# Mutating a nanobody against a YlxR domain protein

The target is a YlxR domain-containing protein from Eubacteriaceae.

Target sequence: MKKTPLRTCIVCREKKEKRKLIRIVRDKENQTVFFDKTGKANGRGAYICGSDKCIEALGNVKMINNILNVNVKKEDMENVKEDIKKYLKEEVLN

Starting nanobody, numbered sequentially rather than by an antibody scheme: EVQLVESGGGVVQPGGSLRLSCVASRIDDELDTVAWYRQTPGNQRDWLATISFYNTTRYADSVKGRFTVSRDNAKNTVYLQMNSLRPEDTALYYCRDLAFGYWGQGTLVTVSS

Computed backbone of the complex, before any changes:
């Protein structure tokens, strides 16, 4: 039986299988954060649950900046949330 | 390992338009979040625009309103539409998938009267 890596959601602090969590990654060059759709992006990242509560918490720019050591803008995190929501909607329909 | 290939550059007059294309060199490499940059000799690459897989976009102030980034996920291609081109837009233009960080050779845009 293969051992599945676990990661902790930065919002709810629950441990879940890495493949069941959403990863966001910093772009240090541009001081922003993006949704890592493939899970393959290089760089410092964080994991969150796909629940509405955890996704909406990504609007907390101060929290994200502290965890990822970046200086994101609110607009950047709203784009990340929108991308995640579209991803999850696409995944359900497929 | 993912390499991106830029195309569509050329010589245009001021006020003209060009559309640049960005594709992965390997057919199996799906583009994720892609950014466009440009570089003049002796300078660092300047960020221009970013587009996510789900079409959320950001633009540098210097090109906002003149450049539009878009994508066709069925063709695994990202585009940069450049309108109202000016001589200061003359540069080597690059695309980059933010996850991988490799740079291609770029495509040259020259805006000259």
């Amino acid at each position: 039986m293969k051992k599945t890596p676990l990661r902790t959601c930065i919002v709810c602090r629950e441990k879940k299988e890495k493949r069941k969590l959403i990863r966001i990654v910093r772009d240090k060059e541009n001081q922003t954060v993006f949704f890592d759709k493939t899970g393959k992006a290089n760089g410092r990242g964080a994991y969150i649950c796909g629940s509405d509560k955890c996704i909406e918490a990504l609007g907390n720019v101060k929290m994200i900046n502290n965890i990822l050591n970046v200086n994101v803008k609110k607009e950047d995190m709203e784009n990340v949330k929108e991308d995640i929501k579209k991803y999850l909607k696409e995944e359900v329909l497929n | 390992e993912v390499q991106l290939v830029e195309s569509g550059g050329g010589v245009v007059q001021p006020g003209g338009s060009l559309r640049l294309s960005c594709v992965a060199s390997r057919i199996d490499d799906e583009l994720d979040t892609v950014a466009w940059y440009r570089q003049t000799p002796g300078n660092q690459r300047d960020w221009l625009a970013t587009i996510s897989f789900y079409n959320t976009t950001r633009y540098a102030d210097s090109v906002k309103g003149r450049f539009t980034v878009s994508r066709d996920n069925a063709k695994n291609t990202v585009y940069l539409q450049m309108n109202s081109l000016r001589p200061e837009d003359t540069a080597l233009y690059y695309c980059r998938d933010l996850a991988f960080g490799y740079w291609g050779q770029g495509t040259l845009v020259t805006v000259s009267s």

All the structures and binding effects described here are computed predictions, and none has been measured in an experiment.

1. What happens when the nanobody's Tyr54, in CDR2, is mutated to Ile? Prediction: the mutant underperforms the starting design, our first incumbent, by a wide margin in silico. Tyr54 lies against the target's Phe35, Lys37, Asp83, Lys86 and Tyr87, with a hydrogen bond to Glu90 and a backbone hydrogen bond to Lys86. With Ile, the nanobody cannot be placed reliably on the target. A short, branched side chain probably cannot cover the surface that the flat ring spans.

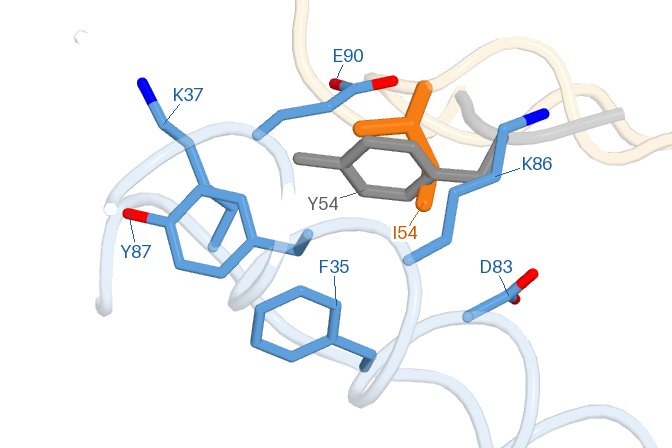
Tyr54 to Ile near target Phe35, Lys37, Asp83, Lys86, Tyr87 and Glu90, with the old side chain in gray, the new one in orange and target residues in blue. The close-ups each come from a single predicted structure, whose polar contacts are dashed; the text goes by what most predictions agree on, which may be fewer bonds.

2. How does the nanobody respond to Thr56 to Arg in CDR2 together with Phe100 to Ser in CDR3? Prediction: the pair is computed to be strongly unfavorable. Thr56 sits against the target's helical Asn79, Glu82 and Asp83 and hydrogen-bonds to Asp83, while Phe100 only grazes target Lys40 and Asn42. The mutant has no dependable binding pose. Arg may be too long for this spot despite the acids nearby, although either mutation could be responsible.

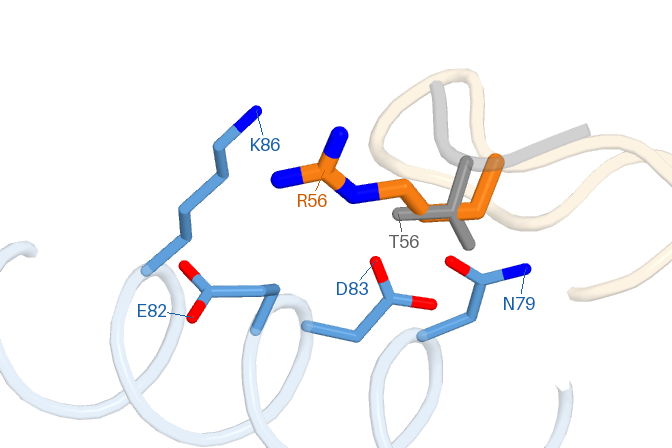
Thr56 to Arg, with target Asn79, Glu82, Asp83 and Lys86.

3. What is the effect of Arg58 to Gln in CDR2? Prediction: it underperforms the incumbent in silico. Arg58 rests on the target's Thr32 and Asp76 and forms a salt bridge with Asp76. Gln hydrogen-bonds to that threonine but gives up the salt bridge. An awkward approach between nanobody Asp32 and target Asp36 also disappears, yet the design still loses ground, which suggests that the positive charge at 58 matters.

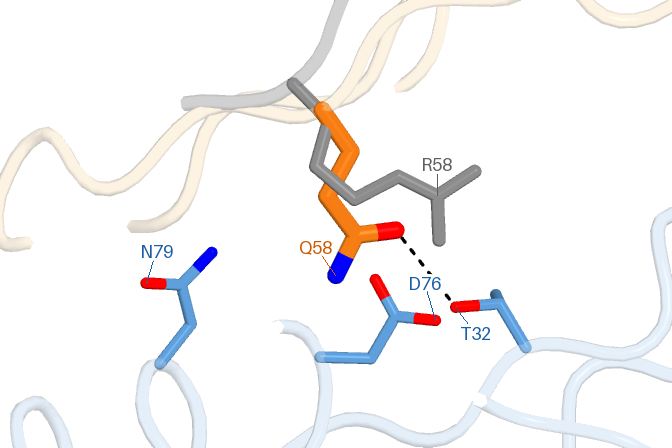
Arg58 to Gln, with target Thr32, Asp76 and Asn79.

4. And Ser52 to Thr, also in CDR2? Prediction: this mutation is computed to be unfavorable. Ser52 hydrogen-bonds to the target's Asp83, and Thr keeps that bond while pressing more closely against the same residue. Meanwhile, the nanobody's Thr56 loses its packing against target Glu82 and Asp83. The extra methyl group may crowd the loop enough to unseat its neighbor.

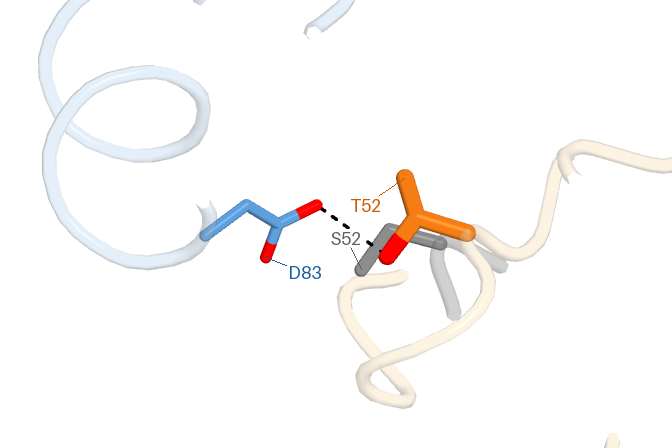
Ser52 to Thr, with target Asp83.

5. How does Thr56 to Val compare with the incumbent? Prediction: the mutant underperforms in silico. Val has nearly the shape of Thr and still meets the target's Asn79, Glu82 and Asp83, adding Lys86, but it has no hydroxyl to offer Asp83. The nanobody's Tyr54 also loses packing with Phe35 and Asp83, and its Arg96 loses a salt bridge to target Glu29. Shape alone appears insufficient beside this acidic helix.

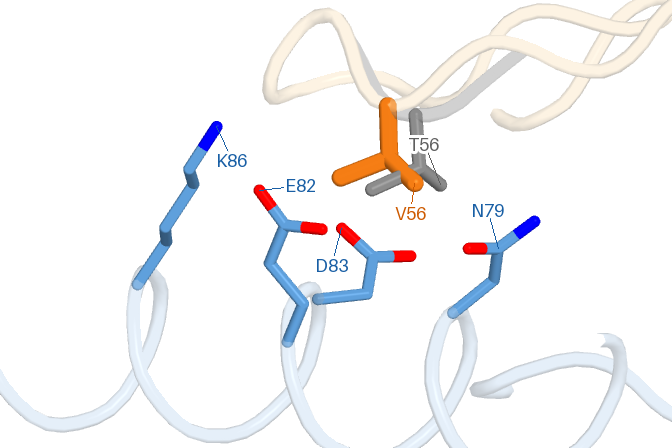
Thr56 to Val, with target Asn79, Glu82, Asp83 and Lys86.

6. What comes of combining Thr33 to Phe in CDR1 with Ser52 to Thr? Prediction: the combination is computed to be highly unfavorable. Thr33 only brushes the target's strand residues Phe34 and Phe35, and Ser52 bonds to Asp83. After the mutations, no trustworthy complex emerges. Thr52 alone was a smaller setback, so the bulky ring at 33 probably adds trouble of its own.

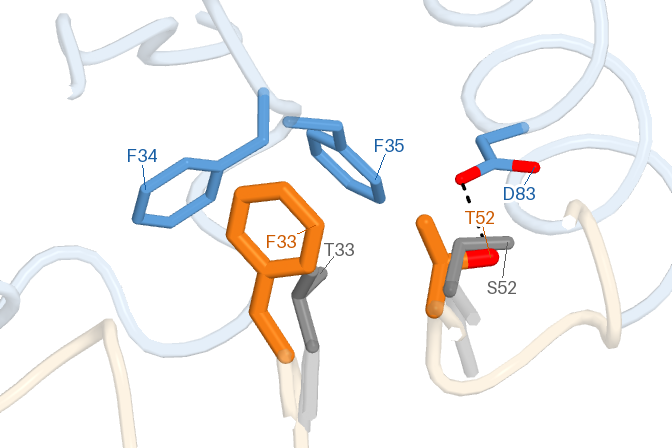
Thr33 to Phe and Ser52 to Thr, with target Phe34, Phe35 and Asp83.

7. Where do Tyr54 to His and, in CDR3, Arg96 to Lys leave the design? Prediction: far behind the incumbent in silico. The original residues supply the broad ring contact around target Phe35 and Tyr87 and the salt bridge to Glu29, and the mutant's position on the target is uncertain. His is aromatic but smaller and more polar than Tyr, while Lys keeps the charge with less reach. Their effects cannot be separated here.

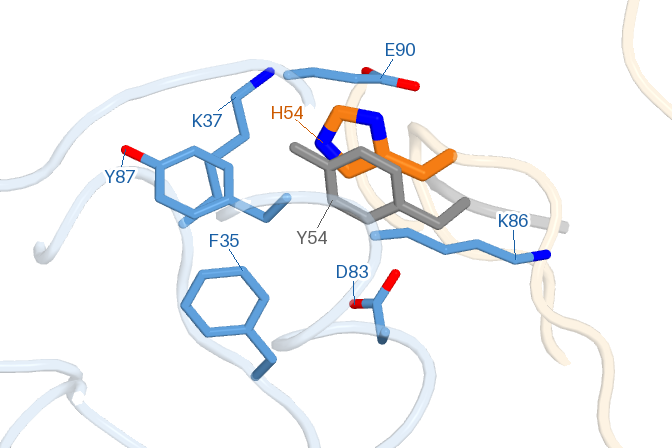
Tyr54 to His, with target Phe35, Lys37, Asp83, Lys86, Tyr87 and Glu90.

8. What about Thr33 to Phe paired with Ser52 to Val? Prediction: this mutant underperforms badly in silico. Again there is no reliable pose to inspect. Val cannot reproduce the serine's hydrogen bond to target Asp83, and Phe brings a large ring to a position that had only light contact with target Phe34 and Phe35. Both are plausible liabilities.

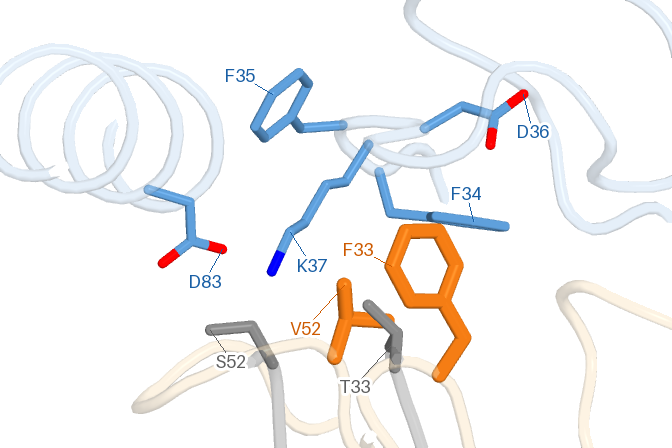
Thr33 to Phe and Ser52 to Val, with target Phe34, Phe35, Asp36, Lys37 and Asp83.

9. What does Ser52 to Gly do on its own? Prediction: the mutation is computed to be very unfavorable. Gly removes the hydroxyl that bonds to the target's Asp83 and may loosen the loop, and the model no longer settles on a convincing complex. Taken with the Thr result, this suggests that position 52 needs both a hydroxyl and very little bulk.

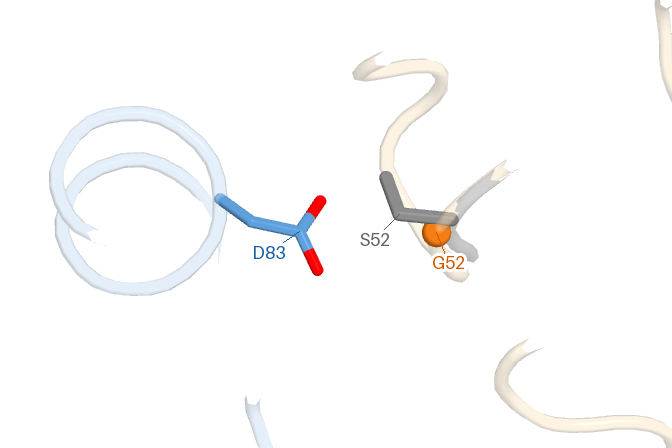
Ser52 to Gly, with target Asp83.

10. How do Glu30 to Arg in CDR1 and Tyr54 to Phe fare together? Prediction: the pair is computed to be about neutral, so the incumbent stays. Glu30 had a salt bridge to the target's Lys37, whereas Arg finds no lasting partner. Phe54 loses the hydrogen bond to Glu90 but packs against it, keeping the other ring contacts and the backbone bond to Lys86. The ring seems more important than its hydroxyl, though the two mutations could be offsetting each other.

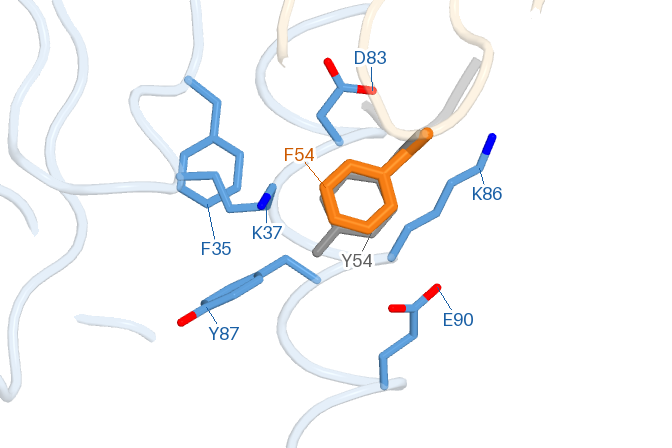
Tyr54 to Phe, with target Phe35, Lys37, Asp83, Lys86, Tyr87 and Glu90.

11. What follows from Thr33 to Asn plus Arg58 to Lys? Prediction: the mutant outperforms the incumbent in silico and replaces it, so both mutations carry forward. Where Thr33 made only glancing contact, Asn lies against the target's Phe34 and hydrogen-bonds to the backbone of Phe35. An amide is well suited to pairing with an exposed strand backbone. Lys58 sheds the packing that Arg had but keeps the salt bridge to Asp76, and nanobody Phe100 now rests on target Asn42. Neither mutation can claim the gain alone.

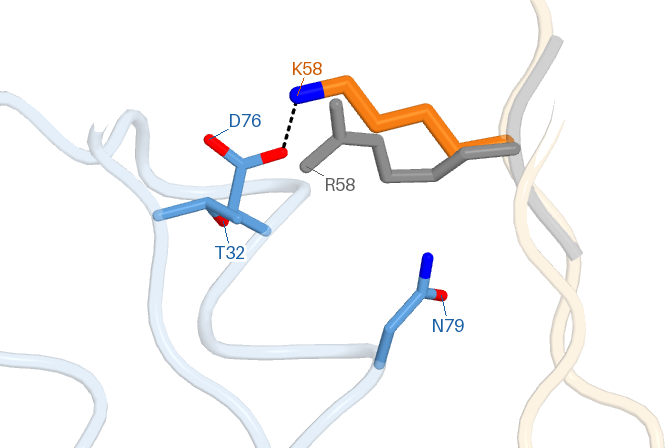
Arg58 to Lys, with target Thr32, Asp76 and Asn79.

12. How does the new incumbent take Ser52 to Asp with Arg96 to Asn? Prediction: the result is computed to be severely unfavorable. No credible docked arrangement remains. Asp52 would put a negative charge where the serine bonded to the target's Asp83, making repulsion a likely cause. Arg96 has only marginal contact with target Glu29 in this incumbent, but its replacement may contribute too.

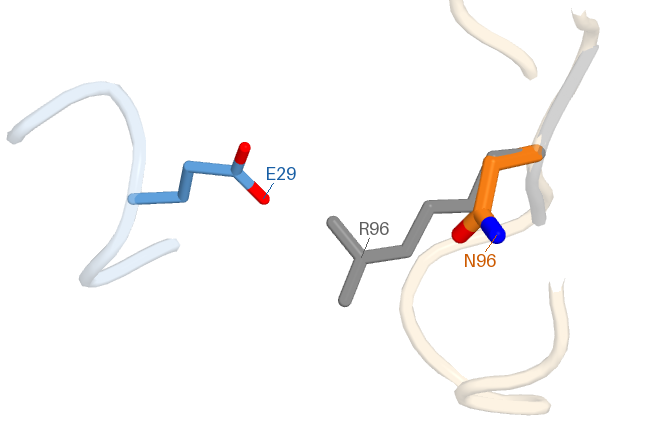
Arg96 to Asn, laid onto the earlier design's pose, with target Glu29.

13. What is the outcome of Asp32 to Gln in CDR1? Prediction: the mutation is computed to be favorable, and this mutant becomes the incumbent. The nanobody's Asp32 sat close to the target's Asp36, one negative charge beside another. Gln is neutral and a little longer, and it settles against target Thr38. The gain plausibly comes from exchanging a repulsion for a modest contact.

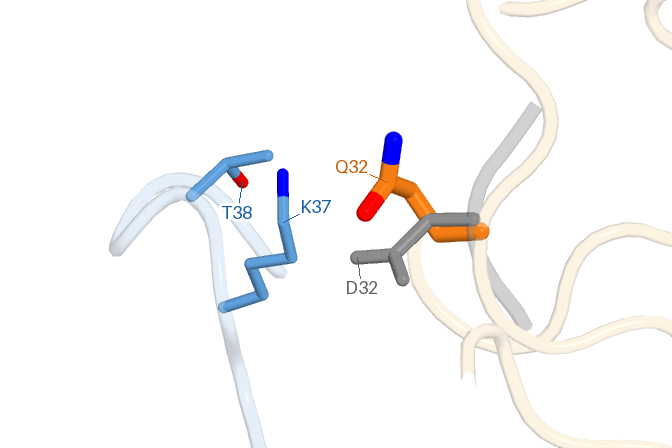
Asp32 to Gln, with target Lys37 and Thr38.

14. Does Asp28 to Ala, also in CDR1, make a difference? Prediction: the mutant is level with the incumbent in silico and is not kept. Neither side chain makes steady contact with the target. The framework's Tyr37 loses its packing against target Asn30, at no apparent cost. Removing an acid seems to do little when it has no target charge beside it.

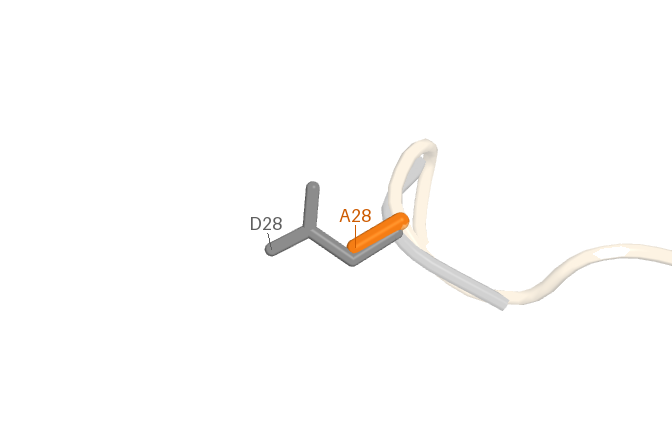
Asp28 to Ala, with no target residue close enough to be drawn.

15. What does Phe53 to Tyr in CDR2 bring? Prediction: the mutation is computed to be essentially neutral, leaving the incumbent in place. Both rings lie against the target's Lys37, whose long hydrocarbon stretch suits an aromatic neighbor. The added hydroxyl picks up no new target partner.

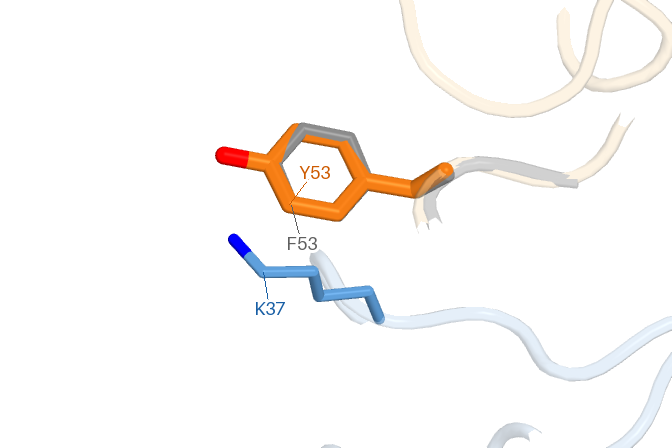
Phe53 to Tyr, with target Lys37.

16. How does Tyr54 to Asn turn out? Prediction: it underperforms heavily in silico. Asn hydrogen-bonds to the backbone of target Asp83 and touches Asp83 and Lys86, but it abandons Phe35, Lys37, Tyr87 and Glu90. The nanobody's Phe53 takes up contact with Phe35 and Tyr87, while its Gln32, Tyr37 and Thr56 each lose some packing. As with Ile, a small side chain appears unable to stand in for the ring, even with help from next door.

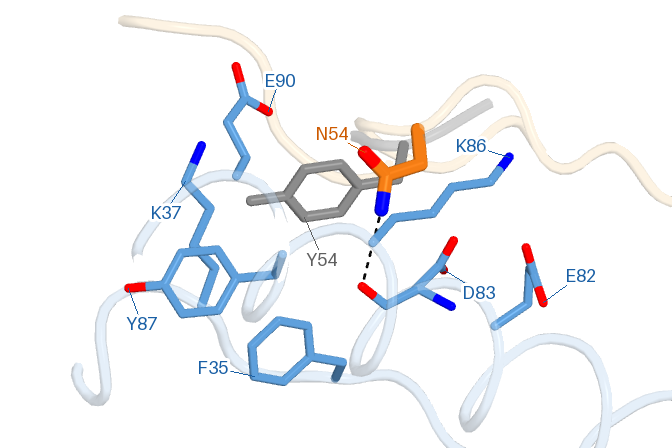
Tyr54 to Asn, with target Phe35, Lys37, Glu82, Asp83, Lys86, Tyr87 and Glu90.

17. What happens with Thr56 to Val alongside Leu98 to Ile in CDR3? Prediction: the double mutation is computed to be unfavorable. Ile98 keeps the leucine's contact with target Phe34. Val56 again gains Lys86 and forfeits the hydrogen bond to Asp83. Nanobody Tyr54 adds packing with Glu90, but Thr57 loses its backbone hydrogen bond to target Asn79. The outcome matches that of Val56 alone on the starting design, so it says little about Ile98.

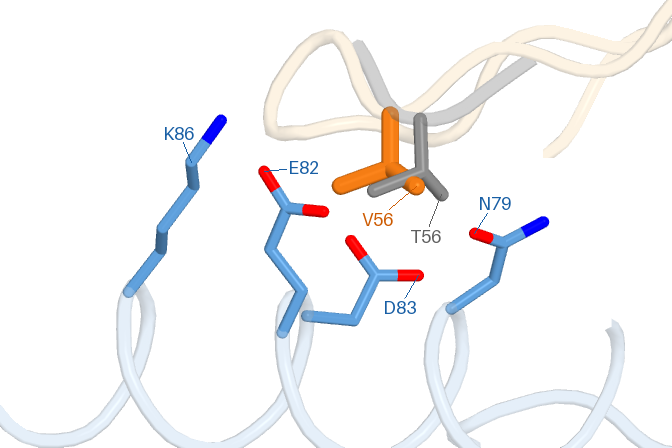
Thr56 to Val, with target Asn79, Glu82, Asp83 and Lys86.

18. And Tyr54 to Phe combined with Leu98 to Ile? Prediction: the mutant underperforms the incumbent in silico. Phe54 preserves the ring's packing but lacks the hydrogen bond to target Glu90, while Ile98 touches Asp27 as well as Phe34. Elsewhere, nanobody Asn33 loses its bond to the Phe35 backbone and Tyr37 its packing on Asn30. Phe54 was tolerated in an earlier pair, which casts some suspicion on Ile98, but the surrounding sequence differs and neither was tried alone.

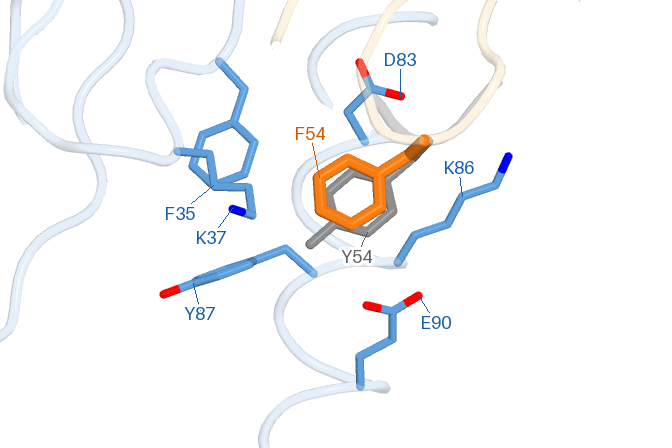
Tyr54 to Phe, with target Phe35, Lys37, Asp83, Lys86, Tyr87 and Glu90.

19. What results from Phe53 to Tyr together with Gly101 to Asp in CDR3? Prediction: this mutant outperforms in silico and takes over as the incumbent. Tyr53 lies on target Lys37 as Phe did, and position 101 has no steady target contact before or after. Nearby, nanobody Arg96, Leu98 and Phe100 gain packing with target Glu29, Asp27 and Thr38 respectively, although Asn33 loses its bond to the Phe35 backbone. Tyr53 alone was neutral, which points to Asp101 or the combination. Direct contacts do not explain the gain, but Asp101 may help shape CDR3.

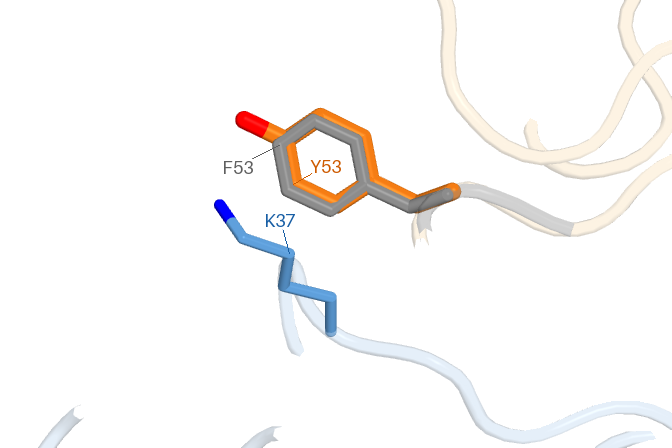
Phe53 to Tyr, with target Lys37.

That last incumbent is the best design overall. It carries Asp32 to Gln, Thr33 to Asn, Phe53 to Tyr, Arg58 to Lys and Gly101 to Asp. It far outperforms the starting nanobody in silico, and its interface is modelled with confidence.

Final sequence: EVQLVESGGGVVQPGGSLRLSCVASRIDDELQNVAWYRQTPGNQRDWLATISYYNTTKYADSVKGRFTVSRDNAKNTVYLQMNSLRPEDTALYYCRDLAFDYWGQGTLVTVSS

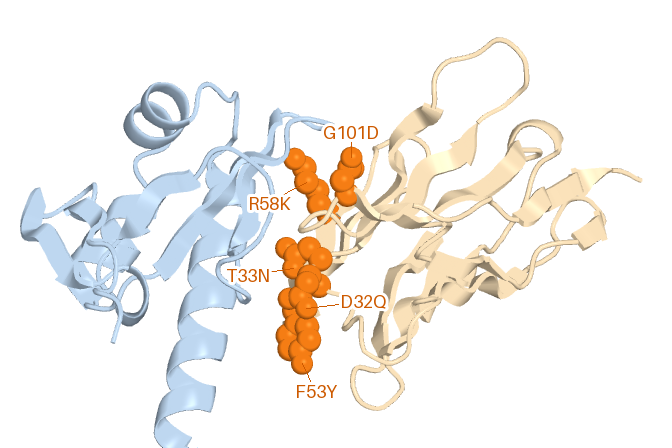
The whole final complex, with the target in pale blue, the nanobody in pale orange and the side chains that differ from the start as orange spheres.

So what does this target want from a binder? The predictions favor a CDR2 closely fitted to the target's helical surface. Position 54 needs a large aromatic ring, with Tyr the best supported, to span target Phe35, Lys37, Lys86 and Tyr87. Ser52 and Thr56 supply compact hydroxyl groups for target Asp83, and position 58 needs a positive charge for Asp76. Position 53 accepts either Phe or Tyr against Lys37.

In CDR1, the predictions favor neutral Gln32 near the target's Asp36 and Thr38. Asn33 against target Phe34 belongs to the best design too, though it was introduced only together with Lys58. CDR3 contributes Arg96, now salt-bridged to target Asp27, Leu98 on Phe34, a backbone hydrogen bond from Ala99 to Asn42, and Phe100 on Thr38 and Lys40, perhaps supported by Asp101. The framework's Tyr37 and Trp47 meet target Asn30. These CDR3 and framework residues were never varied singly, so their individual importance is less certain.

The predictions argue against shrinking the ring at 54, removing the hydroxyl at 52 or 56, adding bulk at 52, neutralizing 58, or placing an acid beside the target's Asp36. On the weaker evidence of paired mutations, they also discourage an acid at 52, Phe at 33 and Arg at 56.